# A minibinder for a HIT domain-containing protein

A leucine in a loop of the target, a HIT domain-containing protein, lies against the third helix of a 65-residue minibinder. Prolines, methionines and a few charged side chains make up much of the surrounding site. All structures and binding effects here are computed, and none of these binders has been made or assayed.

Target sequence: MSYDNNNPFAKILRGELPCVKVAEDDATLAIMDLMPQADGHVLVIPKEPAAQIFELSGDAAAAGIRMTQRVAAAVRAALEPDGVFIGQFNGAAAGQTVPHVHFHVIPRWEGAELRMHAREMADAATLEAIAQRIRARFV

Starting binder: QPFDFEKAREKAIEMAKEINGKDFTDEQLEILEKALEKAEKAESEEEFEQKMKWIELAMHIFEYL

A model of the two together, with the target as the first chain:
């Protein structure tokens, strides 16, 4: 199945749409989720065009999970959650929406419910403030 | 340099037409319309254009939901 170059993550990677950047290296871009399920919800996006993990090269997958680990550590240090969920979805049946591989990093607190998927658009200034706290702990 | 409020309003009306021309759910429409209302209250061209780009991103995300 061919890769759709018009998906929003492809456009973000080309600079055509905005993002609140948390971290970036040669292979990956980490951004704040625009419609977060919890404060501090970050997406780690491999730059290699692949809709699902099955089309992603081994090197890009390795770079993706390594950046995910670094981001998760920064989120944990900055926000002090009780736990951190890490996930990646392939196909609509599994919960995938945007057809470009991305890893979710979602901090969790006991007793707090996740916000429903895509129910609230976060304010950019709020995302930037949280991102600054995470960046300060990123190594 | 001077912020052209009339041109911004014309762009906002055009965006509203685009939003209403798509098959968004009532919840998605509410989110987009609230974001557009905030953009219409912008006090500078930079603020307006930035908010409009965030609306564009949200629309693209919703198209895949």

Each step mutates the template, meaning the best binder so far, and is judged against it.

## Helix 3 and the neighbouring helix 2

Step 1 makes I55V and F62Q in helix 3. Ile55 only grazes the target's Met121, while Phe62 rests on its Met35. Predicted affinity is lower. Gln62 keeps that contact and hydrogen-bonds to the backbone of target Ala118, but Val55 has no steady partner, and helix 2 loses contacts with target Arg119 and Met121. The new bond may not repay the loss of nonpolar surface.

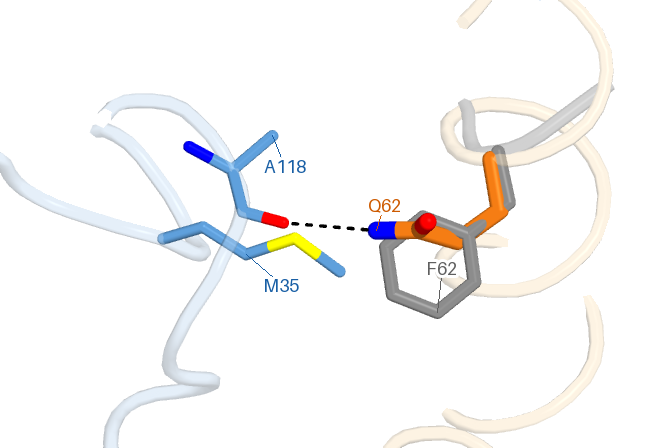
F62Q beside target Met35 and Ala118, with the old side chain in gray, the new one in orange and target residues in blue. Each close-up shows one of several predicted models, with close polar atoms joined by dashes; the text goes by what most predictions agree on, which may be fewer bonds.

Step 2 pairs E27Q with F62H. Glu27 forms a salt bridge with target Arg119, and Phe62 covers target Met35. The pair is predicted to be severely damaging, and the binder cannot be placed with confidence. Removing the charge or making position 62 more polar could each contribute.

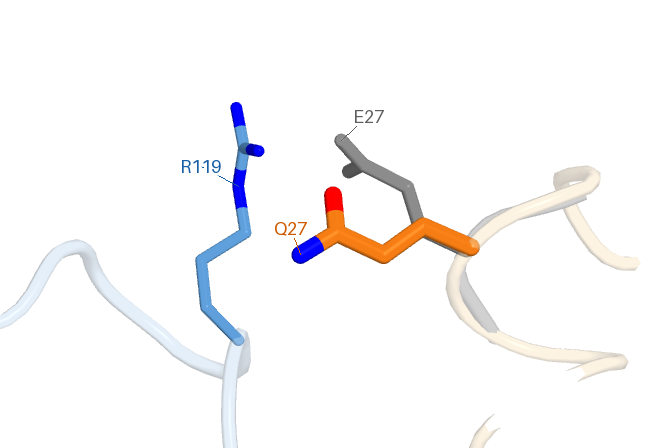
E27Q near target Arg119, with the variant laid onto the earlier design's pose.

Step 3 introduces W54L and A58Y. Trp54 spans the target's Pro18, Cys19, Val20, Leu34 and Ala124, whereas Ala58 just brushes its Leu34, Met35 and Met121. The modelled interface deteriorates sharply, and no reliable binding arrangement emerges. Leucine may cover too little of the tryptophan's patch, or tyrosine may be too bulky for the alanine's space.

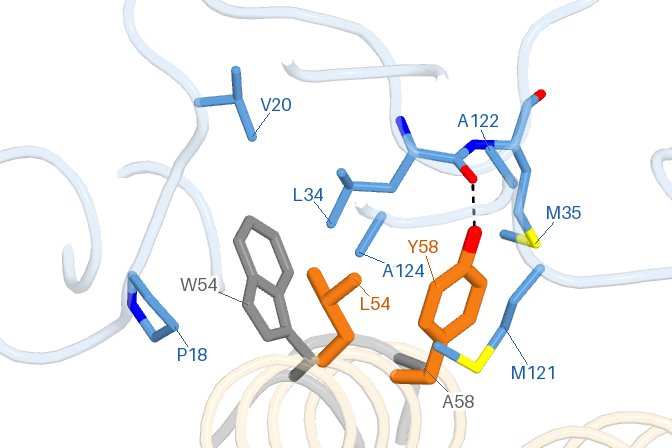
W54L and A58Y among target Pro18, Val20, Leu34, Met35 and Met121.

Step 4 combines W54M with L57M, changing the same tryptophan and a leucine that sits against target Ile12, Leu17 and Leu34. Predicted affinity is much lower. Met54 lies toward target Met121, Ala122 and Ala124, and Met57 touches target Pro18 and Leu34. The flexible chains seem to hold this nonpolar patch less well than a ring and a branched side chain do.

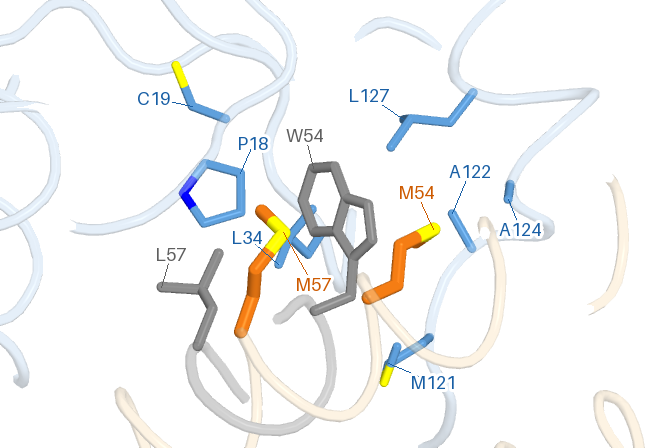
W54M and L57M with target Pro18, Leu34, Met121 and Ala124.

In step 5, E27T and I31R alter helix 2, where Glu27 pairs with target Arg119 and Ile31 leans on target Arg119 and Met121. The modelled interface deteriorates greatly. Thr27 makes no lasting contact, and Arg31 scarcely reaches target Arg119 and Glu120. Trading a salt bridge for a positive charge near the target's arginine is a plausible cause.

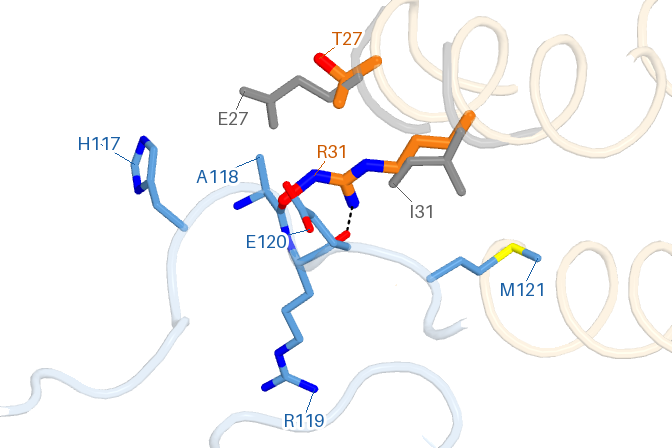
I31R and E27T facing target Arg119, Glu120 and Met121.

## The patch around target Pro18 and Leu34

Step 6 makes K53R and W54F. Lys53 lies on target Pro18, at the edge of the patch that Trp54 covers. Predicted affinity is higher, and this design becomes the template. Arg53 stays on the proline, and Phe54 keeps all of the tryptophan's partners. Elsewhere, binder Lys51 gains a salt bridge with target Asp123, Gln50 meets target Ala124 and Leu57 reaches target Pro18, although Ile31 leaves target Met121 and His60 leaves target Pro8. A smaller ring may let the helix settle better, but the two mutations cannot be credited separately.

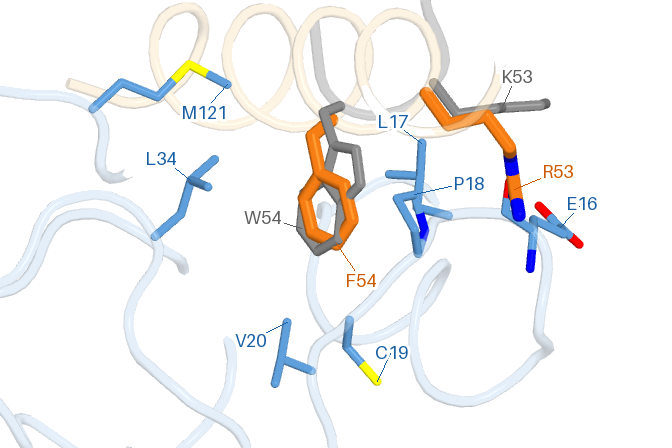
W54F and K53R with target Pro18, Cys19, Val20 and Leu34.

Step 7 brings R53F and E56L, replacing charged residues that touch target Pro18 and Leu17, respectively. Together they are predicted to be highly damaging. Phe53 hardly meets the proline, Leu56 has no stable partner, and Phe54 shifts from target Pro18 and Cys19 toward Met121 and Leu127. The long polar chains may suit this edge because their stems can pack while their tips stay in water.

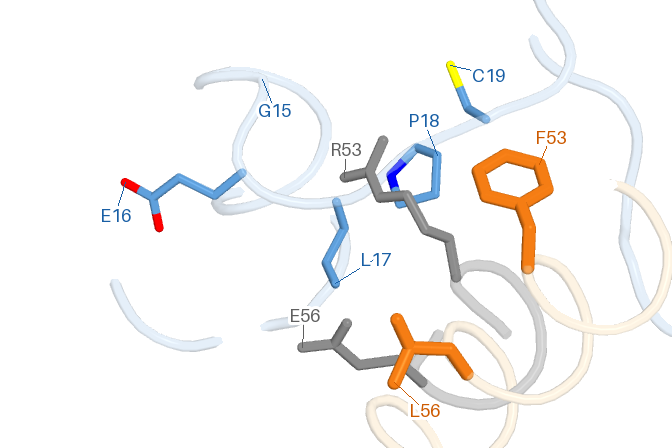
R53F and E56L along the target stretch from Gly15 to Cys19.

Step 8 combines I31D and R53F. In the template, Ile31 touches target Arg119 and Arg53 touches target Pro18. Predicted affinity is far lower. With no trustworthy model of the complex, contacts cannot explain the result, though this variant shares R53F with the previous one.

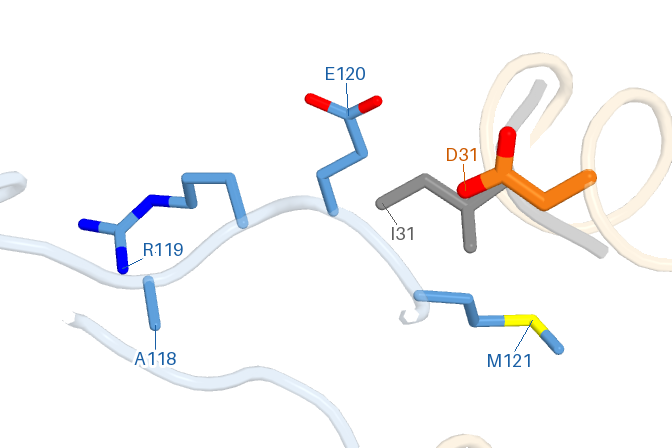
I31D near target Ala118, Arg119, Glu120 and Met121.

The mutations in step 9 are Q50M and F54L. Gln50 contacts target Ala124, and Phe54 covers the patch that includes target Pro18 and Leu34. The modelled interface deteriorates. Met50 adds target Glu128 and helix 2 gains contacts, but Leu54 retains only target Leu34 and Ala124. Uncovering the target's Pro18, Cys19 and Val20 probably outweighs the gains.

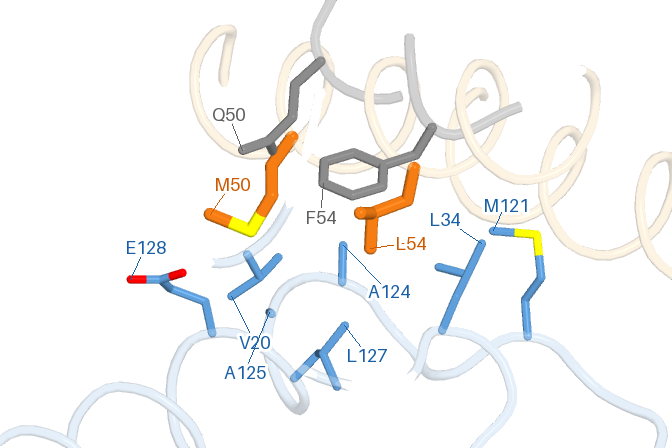
F54L and Q50M with target Val20, Leu34, Ala124 and Glu128.

Step 10 introduces I55F and L57F. Ile55 is only marginally in contact with target Met121, while Leu57 nestles among target Ile12, Leu17, Pro18 and Leu34. Predicted affinity drops steeply, and the binder's position becomes uncertain. A ring may overfill the leucine's space, although position 55 could also be responsible.

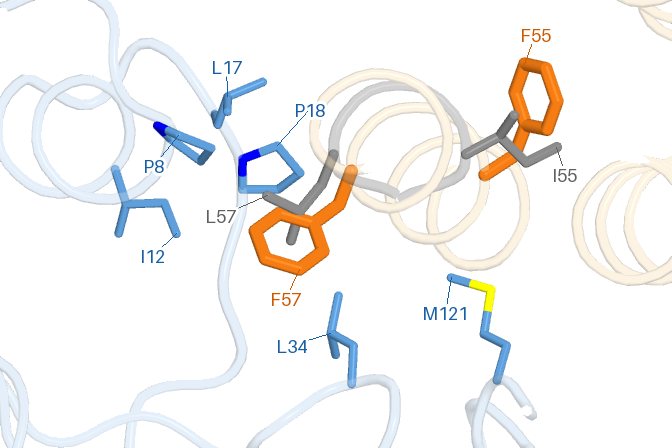
L57F and I55F with target Ile12, Leu17, Leu34 and Met121.

Step 11 makes Q50L and L57V, changing the glutamine on target Ala124 and that same enclosed leucine. This pair is predicted to be very damaging. Leu50 keeps the alanine contact, but Val57 misses target Ile12 and Leu17, and Phe54 slides off target Pro18 and Cys19. Valine is shorter than leucine and less suited to a helix, which may unseat this part of the binder.

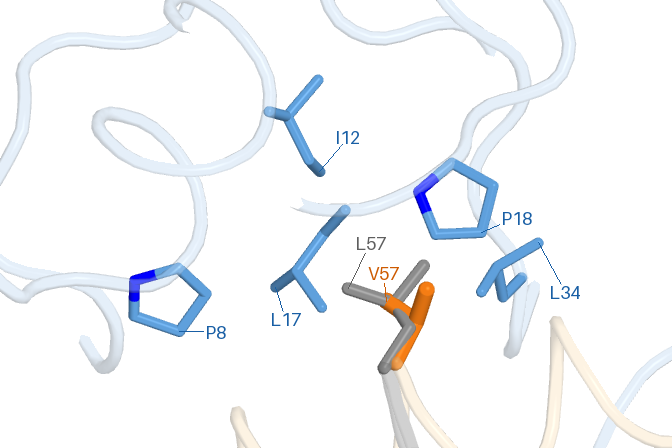
L57V amid target Pro8, Ile12, Leu17, Pro18 and Leu34.

## From the middle of helix 3 to the chain ends

Step 12 pairs A58Q with L65F. Ala58 lies just within reach of target Leu34, Met35 and Met121, and the terminal Leu65 rests on target Thr97. Predicted affinity is much lower, with no dependable placement of the binder. Crowding at position 58 would fit both this result and step 3, though neither isolates it.

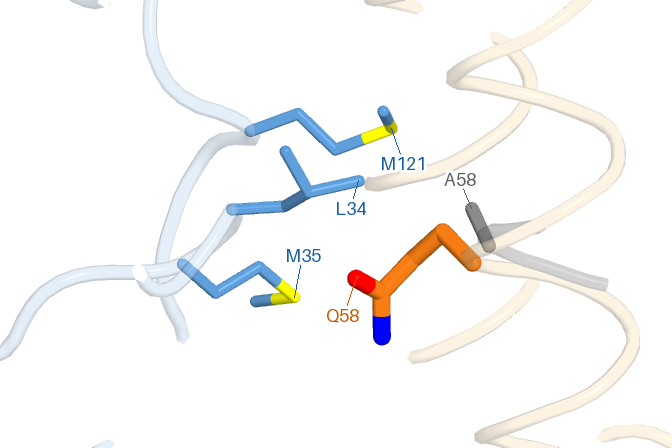
A58Q facing target Leu34, Met35 and Met121.

Step 13 makes H60E and I61L. His60 lies against target Lys11 and Leu17, and Ile61 against target Pro8 and Met35. The modelled interface improves, and both mutations enter the template. Glu60 forms a salt bridge with target Lys11 while still touching Leu17, and Leu61 adds target Leu34 to the isoleucine's partners. Complementary charge and fuller nonpolar packing are both plausible contributors.

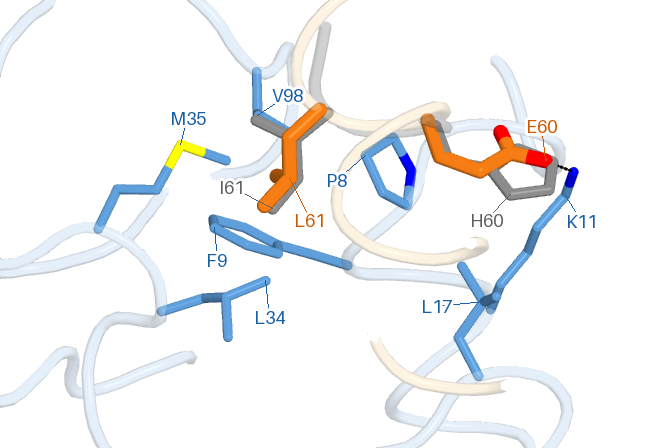
H60E and I61L with target Pro8, Lys11, Leu17, Leu34 and Met35.

In step 14, F54M and F62Y change the ring spanning target Pro18 and Leu34 and the ring on target Met35. Predicted affinity is far lower. Tyr62 still touches the methionine, but Met54 holds only target Leu34. As in step 4, methionine appears to be a poor substitute for a ring at position 54, though the added hydroxyl at 62 may also carry a cost.

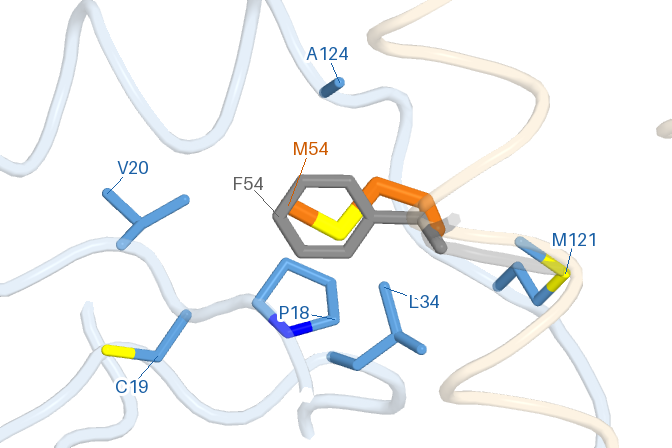
F54M with target Pro18, Cys19, Val20, Leu34 and Ala124.

Step 15 introduces Q1S and E43K in binder loops, where neither Gln1 nor Glu43 has a steady target partner. The pair is predicted to be tolerated, with essentially no change, and the template stays as it is. The new residues also make no lasting contact, which probably explains the neutral result.

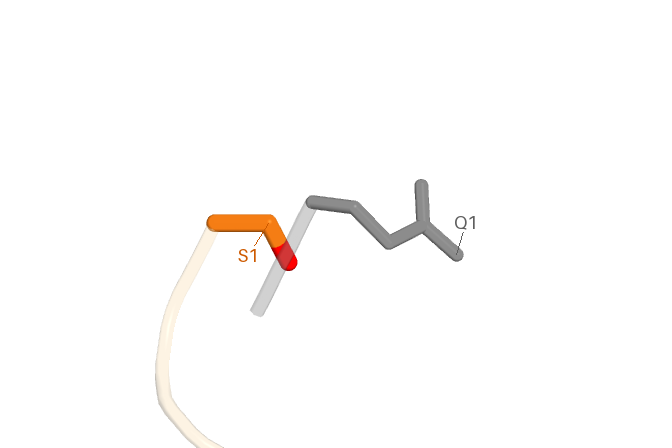
Q1S, with no target residue close enough to be drawn.

Step 16 combines F54Y and E56F. Phe54 occupies its usual patch, and Glu56 lies along target Leu17. The modelled interface deteriorates. Tyr54 hydrogen-bonds to the backbone of target Cys19 but loses Val20, and Phe56 finds no steady partner. The bond may not repay taking a hydroxyl out of water, or the cost may lie in the lost contact at position 56.

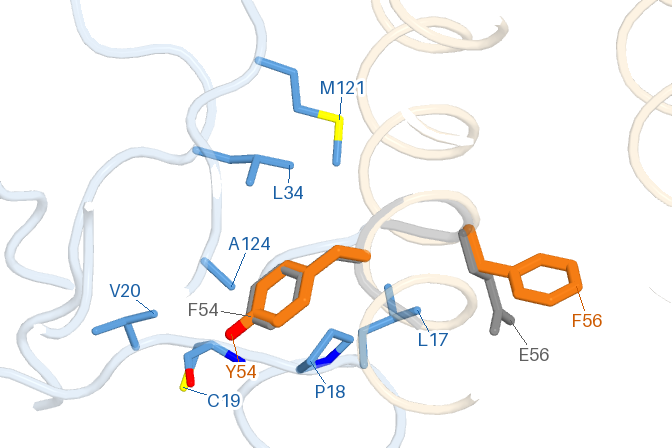
F54Y and E56F beside target Leu17, Pro18, Cys19 and Val20.

Step 17 makes F54L and Y64M, replacing the same phenylalanine and a tyrosine that touches target Asn7, Pro8 and Pro99. Predicted affinity is lower. Leu54 again reaches only target Leu34 and Ala124, while Met64 keeps the prolines and loses the asparagine. The resemblance to step 9 suggests that leucine is too small to span the patch.

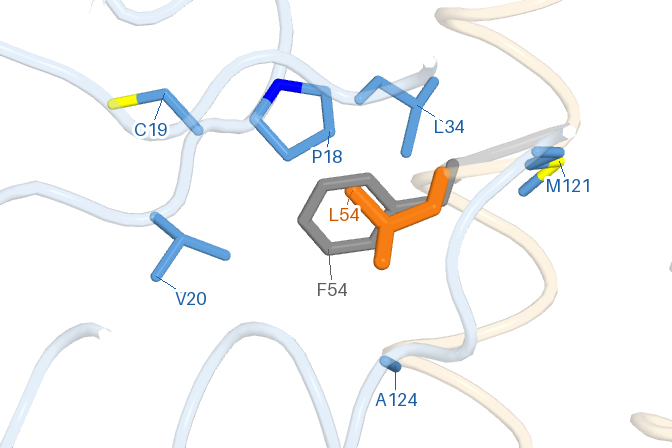
F54L with target Pro18, Cys19, Val20, Leu34 and Ala124.

Step 18 brings Q50T and L65F. Gln50 now only skims target Ala124, and Leu65 touches target Thr97. The pair is predicted to be advantageous and is kept. Thr50 remains marginal, whereas Phe65 extends across target Thr97, His117 and Ala118. The broader ring is the likelier source of the gain, which also points toward A58Q as the problem in step 12.

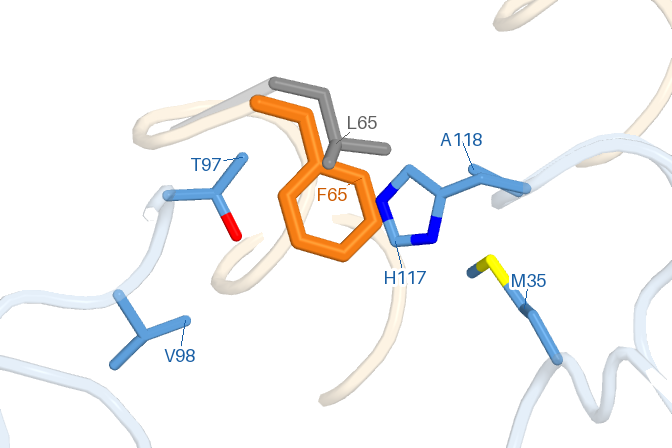
L65F beside target Thr97, Val98, His117 and Ala118.

## The whole interface

The best design is the product of step 18, carrying Q50T, K53R, W54F, H60E, I61L and L65F. Its predicted affinity is far higher than that of the starting binder, and its interface is modelled with confidence.

Final binder: QPFDFEKAREKAIEMAKEINGKDFTDEQLEILEKALEKAEKAESEEEFETKMRFIELAMELFEYF

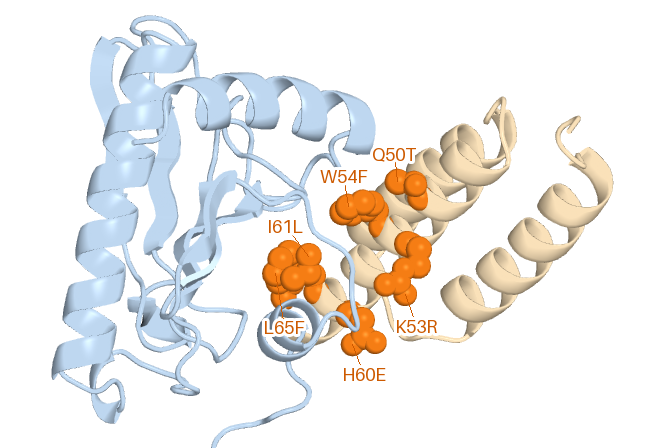
The final complex, with the target in pale blue, the binder in pale orange and side chains that differ from the start as orange spheres.

The predictions favor a helix with a closely fitted nonpolar face, although the paired mutations make each single preference an inference. At its centre, binder Phe54 spans target Pro18, Cys19, Val20, Leu34 and Ala124. Leucines at binder positions 57 and 61 share target Leu34 and extend the packing to its Ile12, Leu17 and Pro8. Aromatic rings suit the C-terminal end, with Phe62 on target Met35 and Phe65 on target Thr97, His117 and Ala118. Binder Tyr64 lies against target Pro8 and Pro99 and hydrogen-bonds to its Asp4.

Around this face, the models favor charged side chains: Lys51 for target Asp123, Glu60 for target Lys11, Glu56 along target Leu17, and Arg53 on target Pro18 with a hydrogen bond to the Glu16 backbone. Helix 2 contributes Ile31 on target Arg119 and Ala35 on target Met121. Binder Glu27 also seems worth keeping, although its starting salt bridge is absent from the final model.

The predictions argue against leucine or methionine at binder position 54, replacing Leu57, enlarging Ala58, adding polarity at 62, charging position 31, and putting nonpolar residues at 53 or 56.